The target is a nuclear transport factor 2 family protein from Sphingobacteriaceae.

Target sequence: MKNLLIVLLVLLAGSTWAQAPKKNGIIYKEHPYITIVNKSNDLFIKQDWAGLAKLYADTAIFYDPTSPKKISLADQKKGWAAIAKDWGQIKIVKVGYPDGLAYDKDPFTVQSWWTITTVNKKTKKTAKFHLVQFDEFNKAGKIAVEIAYYDQTPLINASK

Starting minibinder sequence: GEEYNLSSPSDKAYLAMRQLDRMLDDNPDDEETKRQLLAIFLTIYRSVAPSASPEELEILAKMLRKFVAKVKR

In silico complex, binder last:
């Protein structure tokens, strides 16, 4: 029993983040999947929904940061059209550069940073906000999961 | 059904929070940008914290406290 307690305490101490640093993969500065994410913004600005949808797996899942519910590609396509109906003069400006995250065990992910400026077509007010995006790629080179984080307040204020 | 689970530490969420910290350091005098970075940080925190382990939650809470203190400087 004494030796078991000592082993337990050592195991607990070892799990407290005191271990040596370990890599979880490789970060690419340049990668074809980064190019695909850049292209997706260009296609969105052109309102080329058919071209944009082709970058995604048919089963792609989108996450809205204000809801835990999964959004299908079919519903996301409706969302793209709805955005373009209400919002114009969309500018998407890169902040720094995207990273290609080649995880050892998780899907290849592109992390990207954007500043978005747009004008509400009804109110004529401008919204400007920052956005963090993650795009997970499948083995076929299609986006399978997309997550975006952004502050909704500028959009809400501009829609009033 | 199976849902996208943010319960385990996602390297993506932690990397995003660290990048927000860097952007905060790069914009020390831009109060609007600092507010927006905090709002994004809180959005990420709210998306991952409910499913976080006690150890992960402690790390997240510490990151949040440091980020908020830096925004208010």
């Amino acid at each position: 029993m004494k030796n078991l307690l000592i082993v337990l305490l050592v195991l607990l101490a070892g799990s407290t983040w005191a271990q040596a640093p370990k890599k979880n993969g490789i970060i690419y500065k340049e990668h074809p999947y980064i190019t695909i994410v850049n292209k997706s913004n260009d296609l969105f600005i052109k309102q080329d929904w058919a071209g944009l949808a082709k970058l995604y797996a048919d089963t792609a899942i989108f996450y809205d940061p204000t809801s835990p519910k999964k959004i299908s590609l079919a519903d996301q396509k409706k969302g793209w059209a709805a955005i373009a109906k209400d919002w114009g003069q969309i500018k998407i400006v890169k902040v720094g550069y995207p990273d290609g995250l080649a995880y050892d065990k998780d899907p290849f992910t592109v992390q990207s940073w954007w500043t978005i400026t747009t004008v509400n077509k009804k109110t004529k007010k401008t919204a400007k906000f920052h956005l963090v995006q993650f795009d997970e790629f499948n083995k076929a080179g299609k986006i399978a999961v997309e997550i975006a984080y952004y502050d909704q307040t500028p959009l809400i204020n501009a829609s009033k | 059904g199976e849902e996208y689970n943010l319960s385990s530490p996602s390297d993506k969420a932690y990397l995003a929070m660290r990048q927000l910290d860097r952007m905060l350091d790069d914009n020390p005098d831009d109060e609007e940008t600092k507010r927006q970075l905090l709002a994004i940080f809180l959005t990420i925190y709210r998306s991952v914290a409910p499913s976080a382990s006690p150890e992960e939650l402690e790390i997240l809470a510490k990151m949040l406290r440091k980020f908020v203190a830096k925004v208010k400087r």

All structures and changes in binding reported here were computed, not measured.

## Candidate 1

The binder received Asp11→Gln/Lys12→Met/Leu20→Met/Ile40→Val. In helix 1, Asp11 had no stable contact, Lys12 lay against target Thr109 and Phe134 and formed a salt bridge with Glu136, and Leu20 met target Trp113. In helix 2, Ile40 rested on target His130, Tyr149 and Tyr150.

Predicted binding worsened, and the starting design was kept. No reliable complex emerged. Losing Lys12's charge or shortening Ile40 may have mattered, but neither was tested alone.

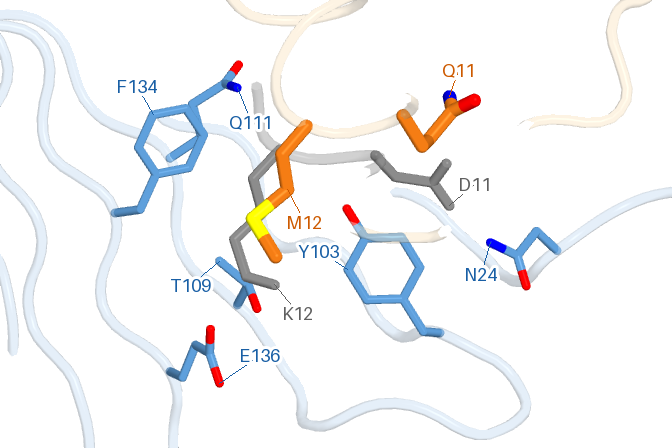
Lys12→Met and Asp11→Gln near target Asn24, Thr109, Phe134 and Glu136, with old side chains gray, new ones orange and target residues blue. Throughout, dashed lines are the polar contacts of just the one model drawn; the text counts only contacts that most of the models share.

## Candidate 2

The swaps were Tyr4→Asn/Leu20→Asn. Binder Tyr4, in the N-terminal loop, had no lasting contact, while Leu20 leaned on target Trp113.

As a result, predicted affinity was lost, and both swaps were dropped. The binder could not be placed with confidence. Polar asparagine may be a poor substitute for leucine beside an aromatic ring, though either swap could have been responsible.

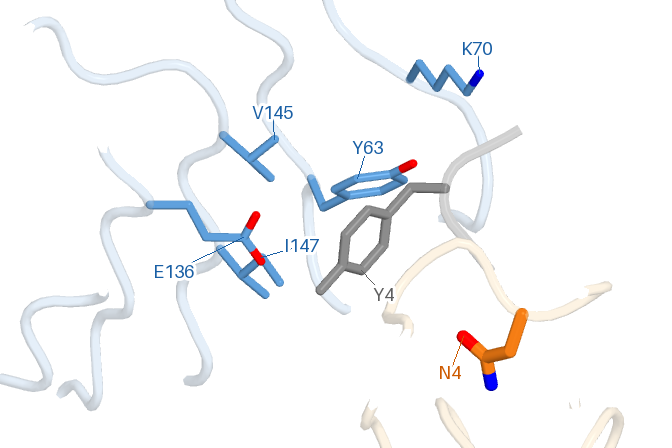
Tyr4→Asn, overlaid on the earlier pose, near target Tyr63, Lys70 and Glu136.

## Candidate 3

The single swap Ser47→Asp replaced a helix 2 residue that only grazed target Tyr149.

The binder's predicted hold became much tighter, making this the best design so far. Asp47 lay against Tyr149 and hydrogen-bonded to it, probably because a carboxylate reaches farther than serine and readily accepts a bond from tyrosine's hydroxyl. Binder Thr33 also gained a hydrogen bond to target His130, and Lys12 a backbone bond to target Gln111.

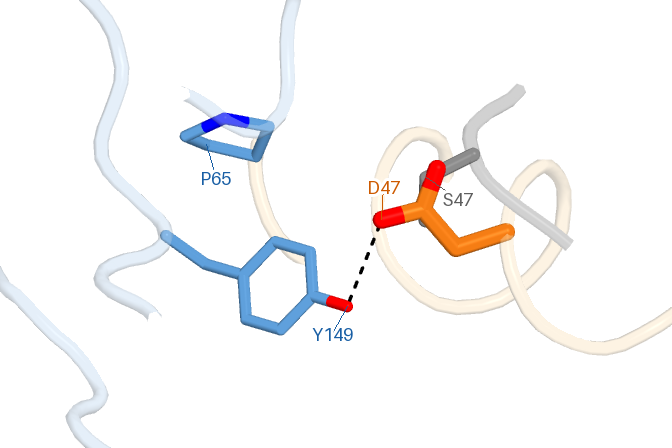
Ser47→Asp beside target Pro65 and Tyr149.

## Candidate 4

Tyr4→Glu altered the binder's loop, where the tyrosine now rested against target Tyr63.

The outcome was a large predicted loss of binding, and the swap was rejected. Glu4 found no stable partner, the binder shifted, and its Leu37 left target His130. The aromatic contact had apparently helped to anchor this pose.

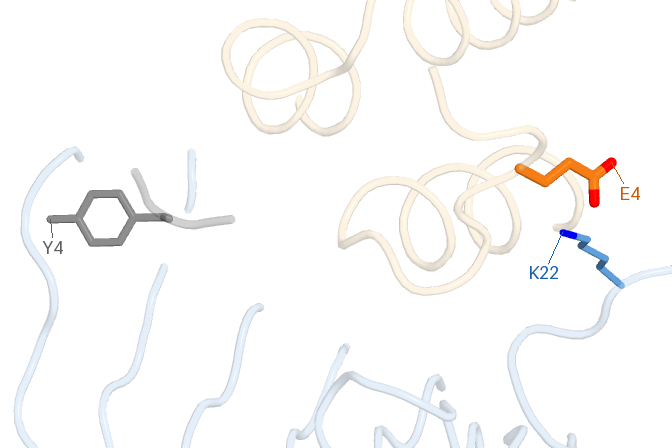
Tyr4→Glu near target Lys22, with the old binder overlaid on the new pose.

## Candidate 5

This candidate combined Tyr4→Phe/Ser7→Leu/Leu20→Tyr/Asp47→Tyr. Binder Tyr4 had met target Tyr63, Ser7 and Leu20 had brushed target Asp106 and Val132 respectively, and Asp47 had bonded to target Tyr149.

Modelled binding worsened, and none of the swaps was kept. In a shifted pose, Leu7 reached target Tyr103, while Tyr20 met Trp113 and bonded to the target backbone at Leu131 and Val132. However, Phe4 left Tyr63, and Tyr47 touched Tyr149 without the hydrogen bond. The new contacts seemingly did not repay these losses.

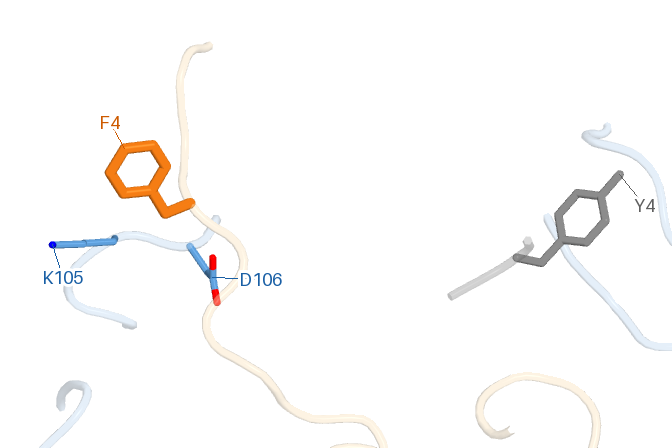
Tyr4→Phe near target Lys105 and Asp106, with the old binder overlaid on the new pose.

## Candidate 6

The swaps were Asp11→His/Thr33→Ser. Binder Asp11 had by now bonded to target Asn24 and touched Tyr103, and Thr33 in helix 2 bonded to target His130.

Considerable predicted affinity was gained, and this became the best design so far. His11 lay against target Ile27 and Tyr103 and hydrogen-bonded to the latter, while Ser33 preserved threonine's contacts. Binder Leu6 gained a backbone bond to target Asn24. Histidine's ring, which can both pack and bond, plausibly suited this patch, though its contribution was not isolated.

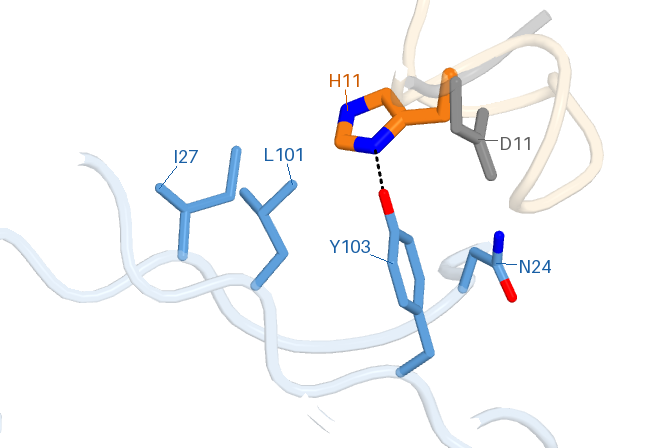
Asp11→His among target Asn24, Ile27, Leu101 and Tyr103.

## Candidate 7

Glu32→Lys/Ile40→Leu changed helix 2. Glu32 had skimmed target Pro154, and Ile40 had sat against target His130, Tyr149 and Tyr150.

The predicted hold became much looser, so the pair was discarded. The binder moved, leaving Leu40 against only target Pro65, while Lys32 met target Thr153 and approached the like-charged Lys160. Leucine's different branching and charge repulsion were both possible causes.

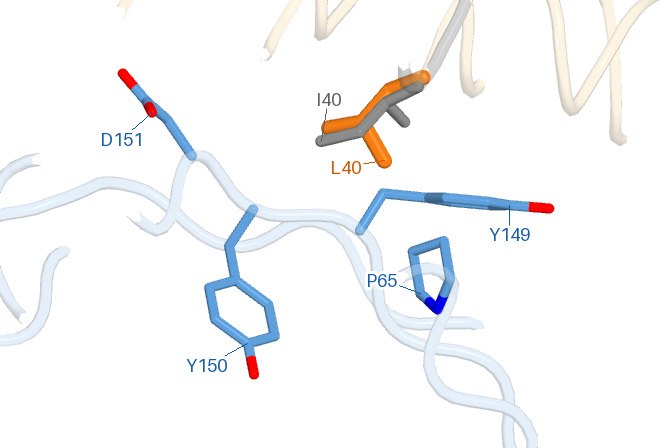
Ile40→Leu near target Pro65, Tyr149 and Tyr150, with the old binder overlaid on the new pose.

## Candidate 8

The swaps were Tyr4→Glu/Ser8→Pro/Gln19→Arg/Lys66→Asp. Binder Tyr4 now only brushed target Lys22, Lys23 and Asn24. In helix 1, Ser8 touched target Tyr103 and bonded to Asp106, and Gln19 lay on target Trp113. Lys66 in helix 3 had no stable contact.

The outcome was a predicted gain in binding, and all four swaps entered the best design so far. Arg19 stayed on Trp113 and added a salt bridge to target Asp99 and a bond to the Tyr97 backbone, making it a plausible but unproven source of the gain. Pro8 kept serine's packing without its hydrogen bond, and Asp66 remained unengaged. Glu4, costly earlier, was perhaps tolerated because Tyr4 had already left target Tyr63.

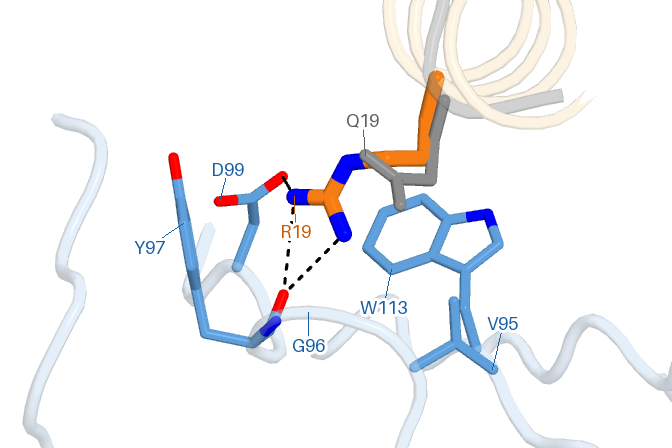
Gln19→Arg near target Tyr97, Asp99 and Trp113.

## Candidate 9

Arg19→Lys/Ala39→Ser replaced the arginine that engaged target Tyr97, Asp99 and Trp113, and a helix 2 alanine touching target Asp151.

Predicted binding held about level, and the swaps were not adopted. Lys19 kept its Tyr97 and Trp113 contacts but lost the salt bridge, while Ser39 added a hydrogen bond to Asp151. These effects may have cancelled, or both may have been small.

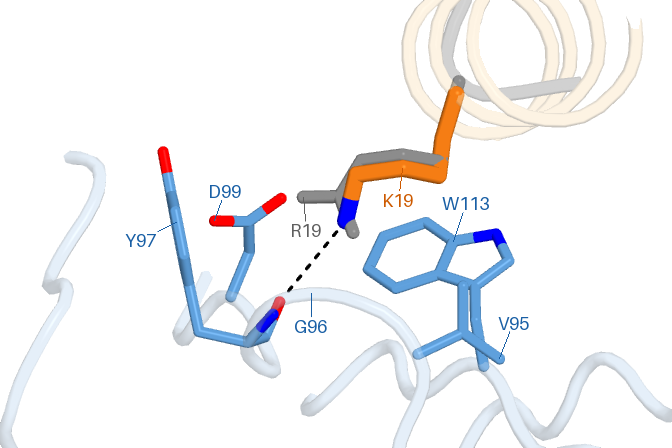
Arg19→Lys near target Tyr97, Asp99 and Trp113.

## Candidate 10

Met23→Leu changed a helix 1 residue that spanned target Val95, Trp113 and His130.

Predicted affinity was neither clearly gained nor lost, and methionine stayed. Leu23 reached only Val95, while binder Gln36 gained contact with target Asp151. Methionine's longer reach therefore appeared dispensable.

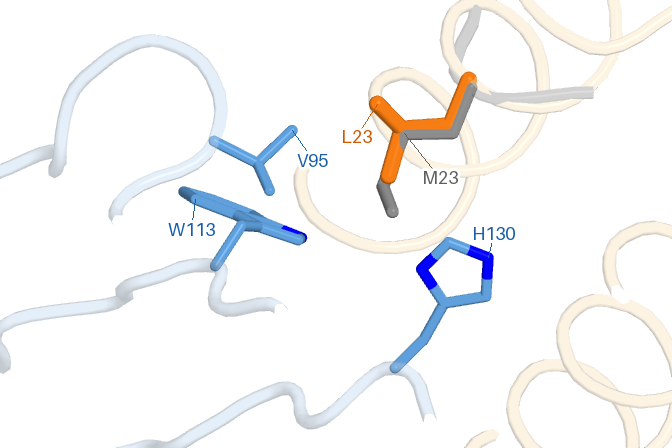
Met23→Leu near target Val95, Trp113 and His130.

## Candidate 11

This candidate carried Lys12→Pro/Glu32→Met/Gln36→Leu/Arg46→Lys. Binder Lys12 had engaged target Tyr103, Thr109, Gln111 and Glu136. In helix 2, Gln36 had bonded to the target backbone at Lys128 and His130, Glu32 had grazed target Pro154, and Arg46 had no lasting partner.

The modelled hold became far looser, and the set was rejected. No dependable pose was found. Proline may have distorted helix 1, and leucine's side chain cannot form glutamine's hydrogen bonds, but the effects could not be separated.

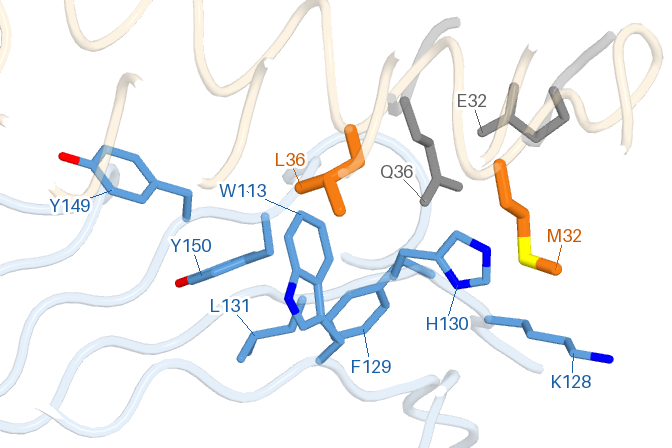
Gln36→Leu and Glu32→Met near target Lys128, Phe129 and His130.

## Candidate 12

Ile40→Asp replaced the binder side chain nestled among target His130, Val132, Tyr149 and Tyr150.

The outcome was a large loss of predicted binding, and isoleucine was retained. The complex could not be modelled reliably. Burying a charge in this largely nonpolar site, close to target Asp151, was probably costly.

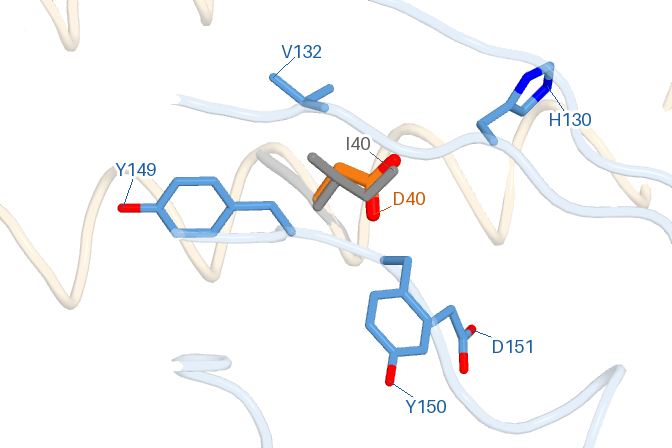
Ile40→Asp, overlaid on the earlier pose, among target His130, Val132, Tyr149, Tyr150 and Asp151.

## Candidate 13

The swaps were Ala16→Glu/Ile44→Tyr. Ala16 in helix 1 had faced target Phe134, and Ile44 in helix 2 had touched target Tyr149.

Predicted binding worsened sharply, and neither swap was kept. The binder's placement became uncertain. Both new side chains were larger and one was charged, so crowding or charge burial may have been responsible.

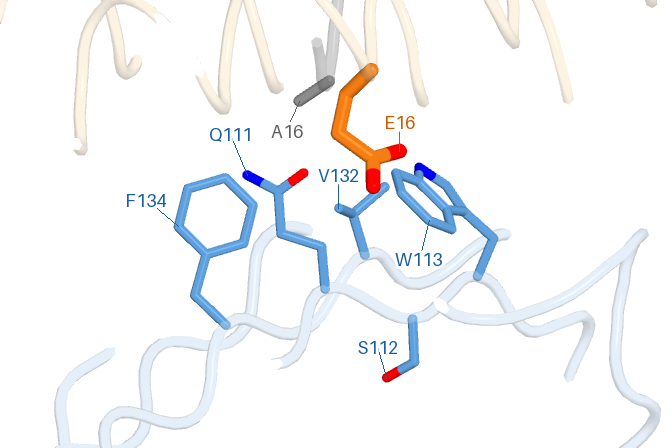
Ala16→Glu, overlaid on the earlier pose, near target Gln111, Trp113 and Phe134.

## Candidate 14

Gln36→Lys removed the binder amide that bonded to the target backbone at Lys128 and His130 and lay along Phe129 and His130.

Much predicted affinity was lost, and glutamine stayed. Lys36 touched only target Pro154, and neighboring Arg35 lost its salt bridge to target Asp151. An amide can both donate and accept hydrogen bonds, which likely suited this strand better than lysine's donor-only tip.

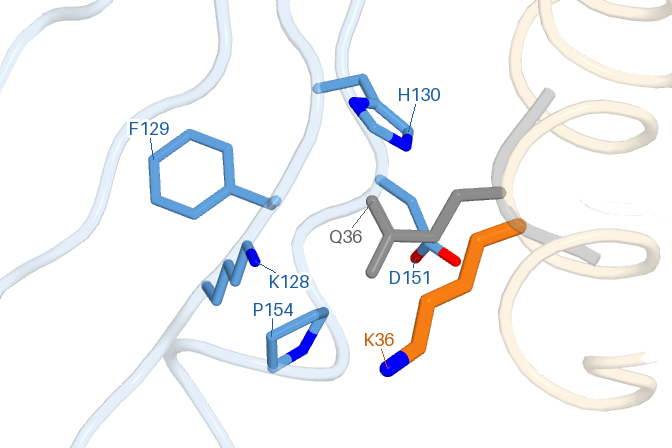
Gln36→Lys near target Lys128, Phe129, His130 and Pro154.

## Candidate 15

Ile40→Ser again altered the binder residue held by target His130, Val132, Tyr149 and Tyr150.

The predicted hold became looser, and the swap was discarded. Ser40 made only glancing contact with target Tyr149, Tyr150 and Asp151. It probably left the site underfilled, although being uncharged it did less harm than aspartate.

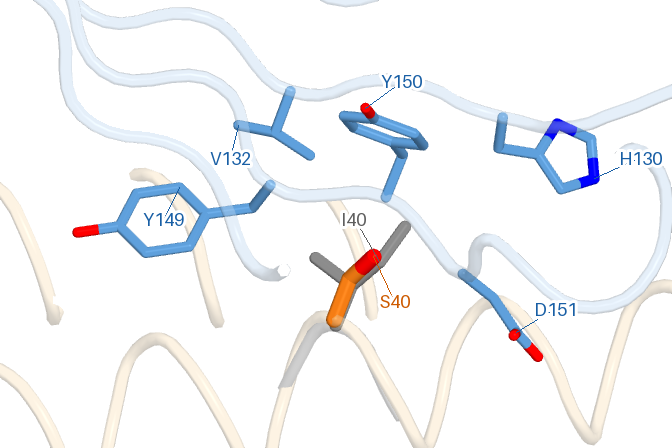
Ile40→Ser among target His130, Val132, Tyr149 and Tyr150.

## Candidate 16

The swaps were Lys12→His/Ala39→His. Binder Lys12 had touched target Tyr103, bonded to Thr109 and Gln111 and paired with Glu136, while Ala39 had met target Asp151.

The outcome was a predicted loss of binding, and the pair was not kept. His39 still touched Asp151. His12 added packing against target Leu101 and Phe134 and a bond to Tyr103, but gave up the Thr109 bond and the Glu136 salt bridge. Binder Arg19 also lost its bridge to target Asp99. The lost polar contacts may have outweighed the extra packing.

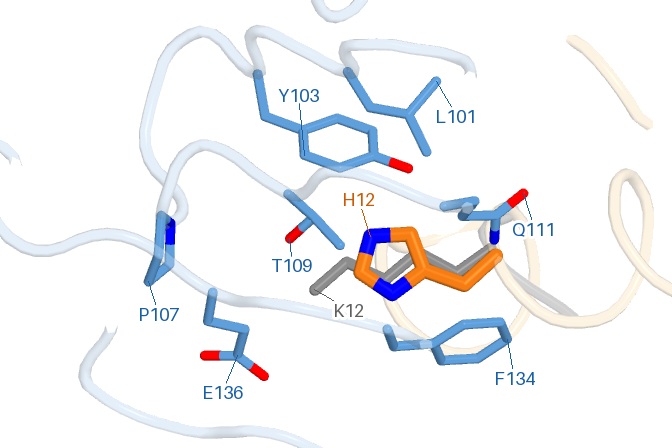
Lys12→His among target Leu101, Tyr103, Thr109, Phe134 and Glu136.

## The resulting design

Candidate 8 was the best overall, carrying Tyr4→Glu/Ser8→Pro/Asp11→His/Gln19→Arg/Thr33→Ser/Ser47→Asp/Lys66→Asp. It was predicted to bind far better than the starting design, with a confidently modelled interface.

Final sequence: GEEENLSPPSHKAYLAMRRLDRMLDDNPDDEESKRQLLAIFLTIYRDVAPSASPEELEILAKMLRDFVAKVKR

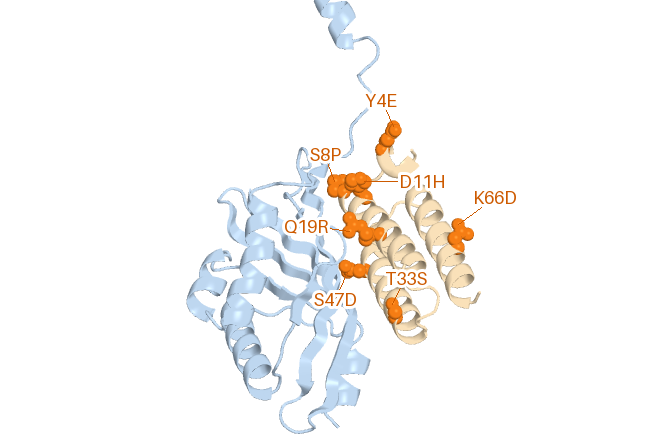
The final complex, with the target pale blue, the binder pale orange and side chains that differ from the start as orange spheres.

## What the predictions favor

Single swaps gave the firmest evidence, mainly on helix 2. The predictions favored an amide at binder position 36 for the target backbone at Lys128 and His130, isoleucine at 40 for the site formed by His130, Val132, Tyr149 and Tyr150, and aspartate at 47 to bond with Tyr149.

On helix 1, where most evidence came from combined swaps, they favored histidine at 11 against target Tyr103, lysine at 12 for Thr109 and Glu136, a small residue at 16 facing Phe134, and a long, basic side chain at 19 between Trp113 and the Tyr97 backbone. Binder position 23 accepted methionine or leucine, whereas the value of an aromatic residue at 4 appeared to depend on the pose.

The predictions argued against charged or small polar residues at 40 and lysine at 36 and, less certainly, against replacing Lys12 or enlarging residues 16 and 44.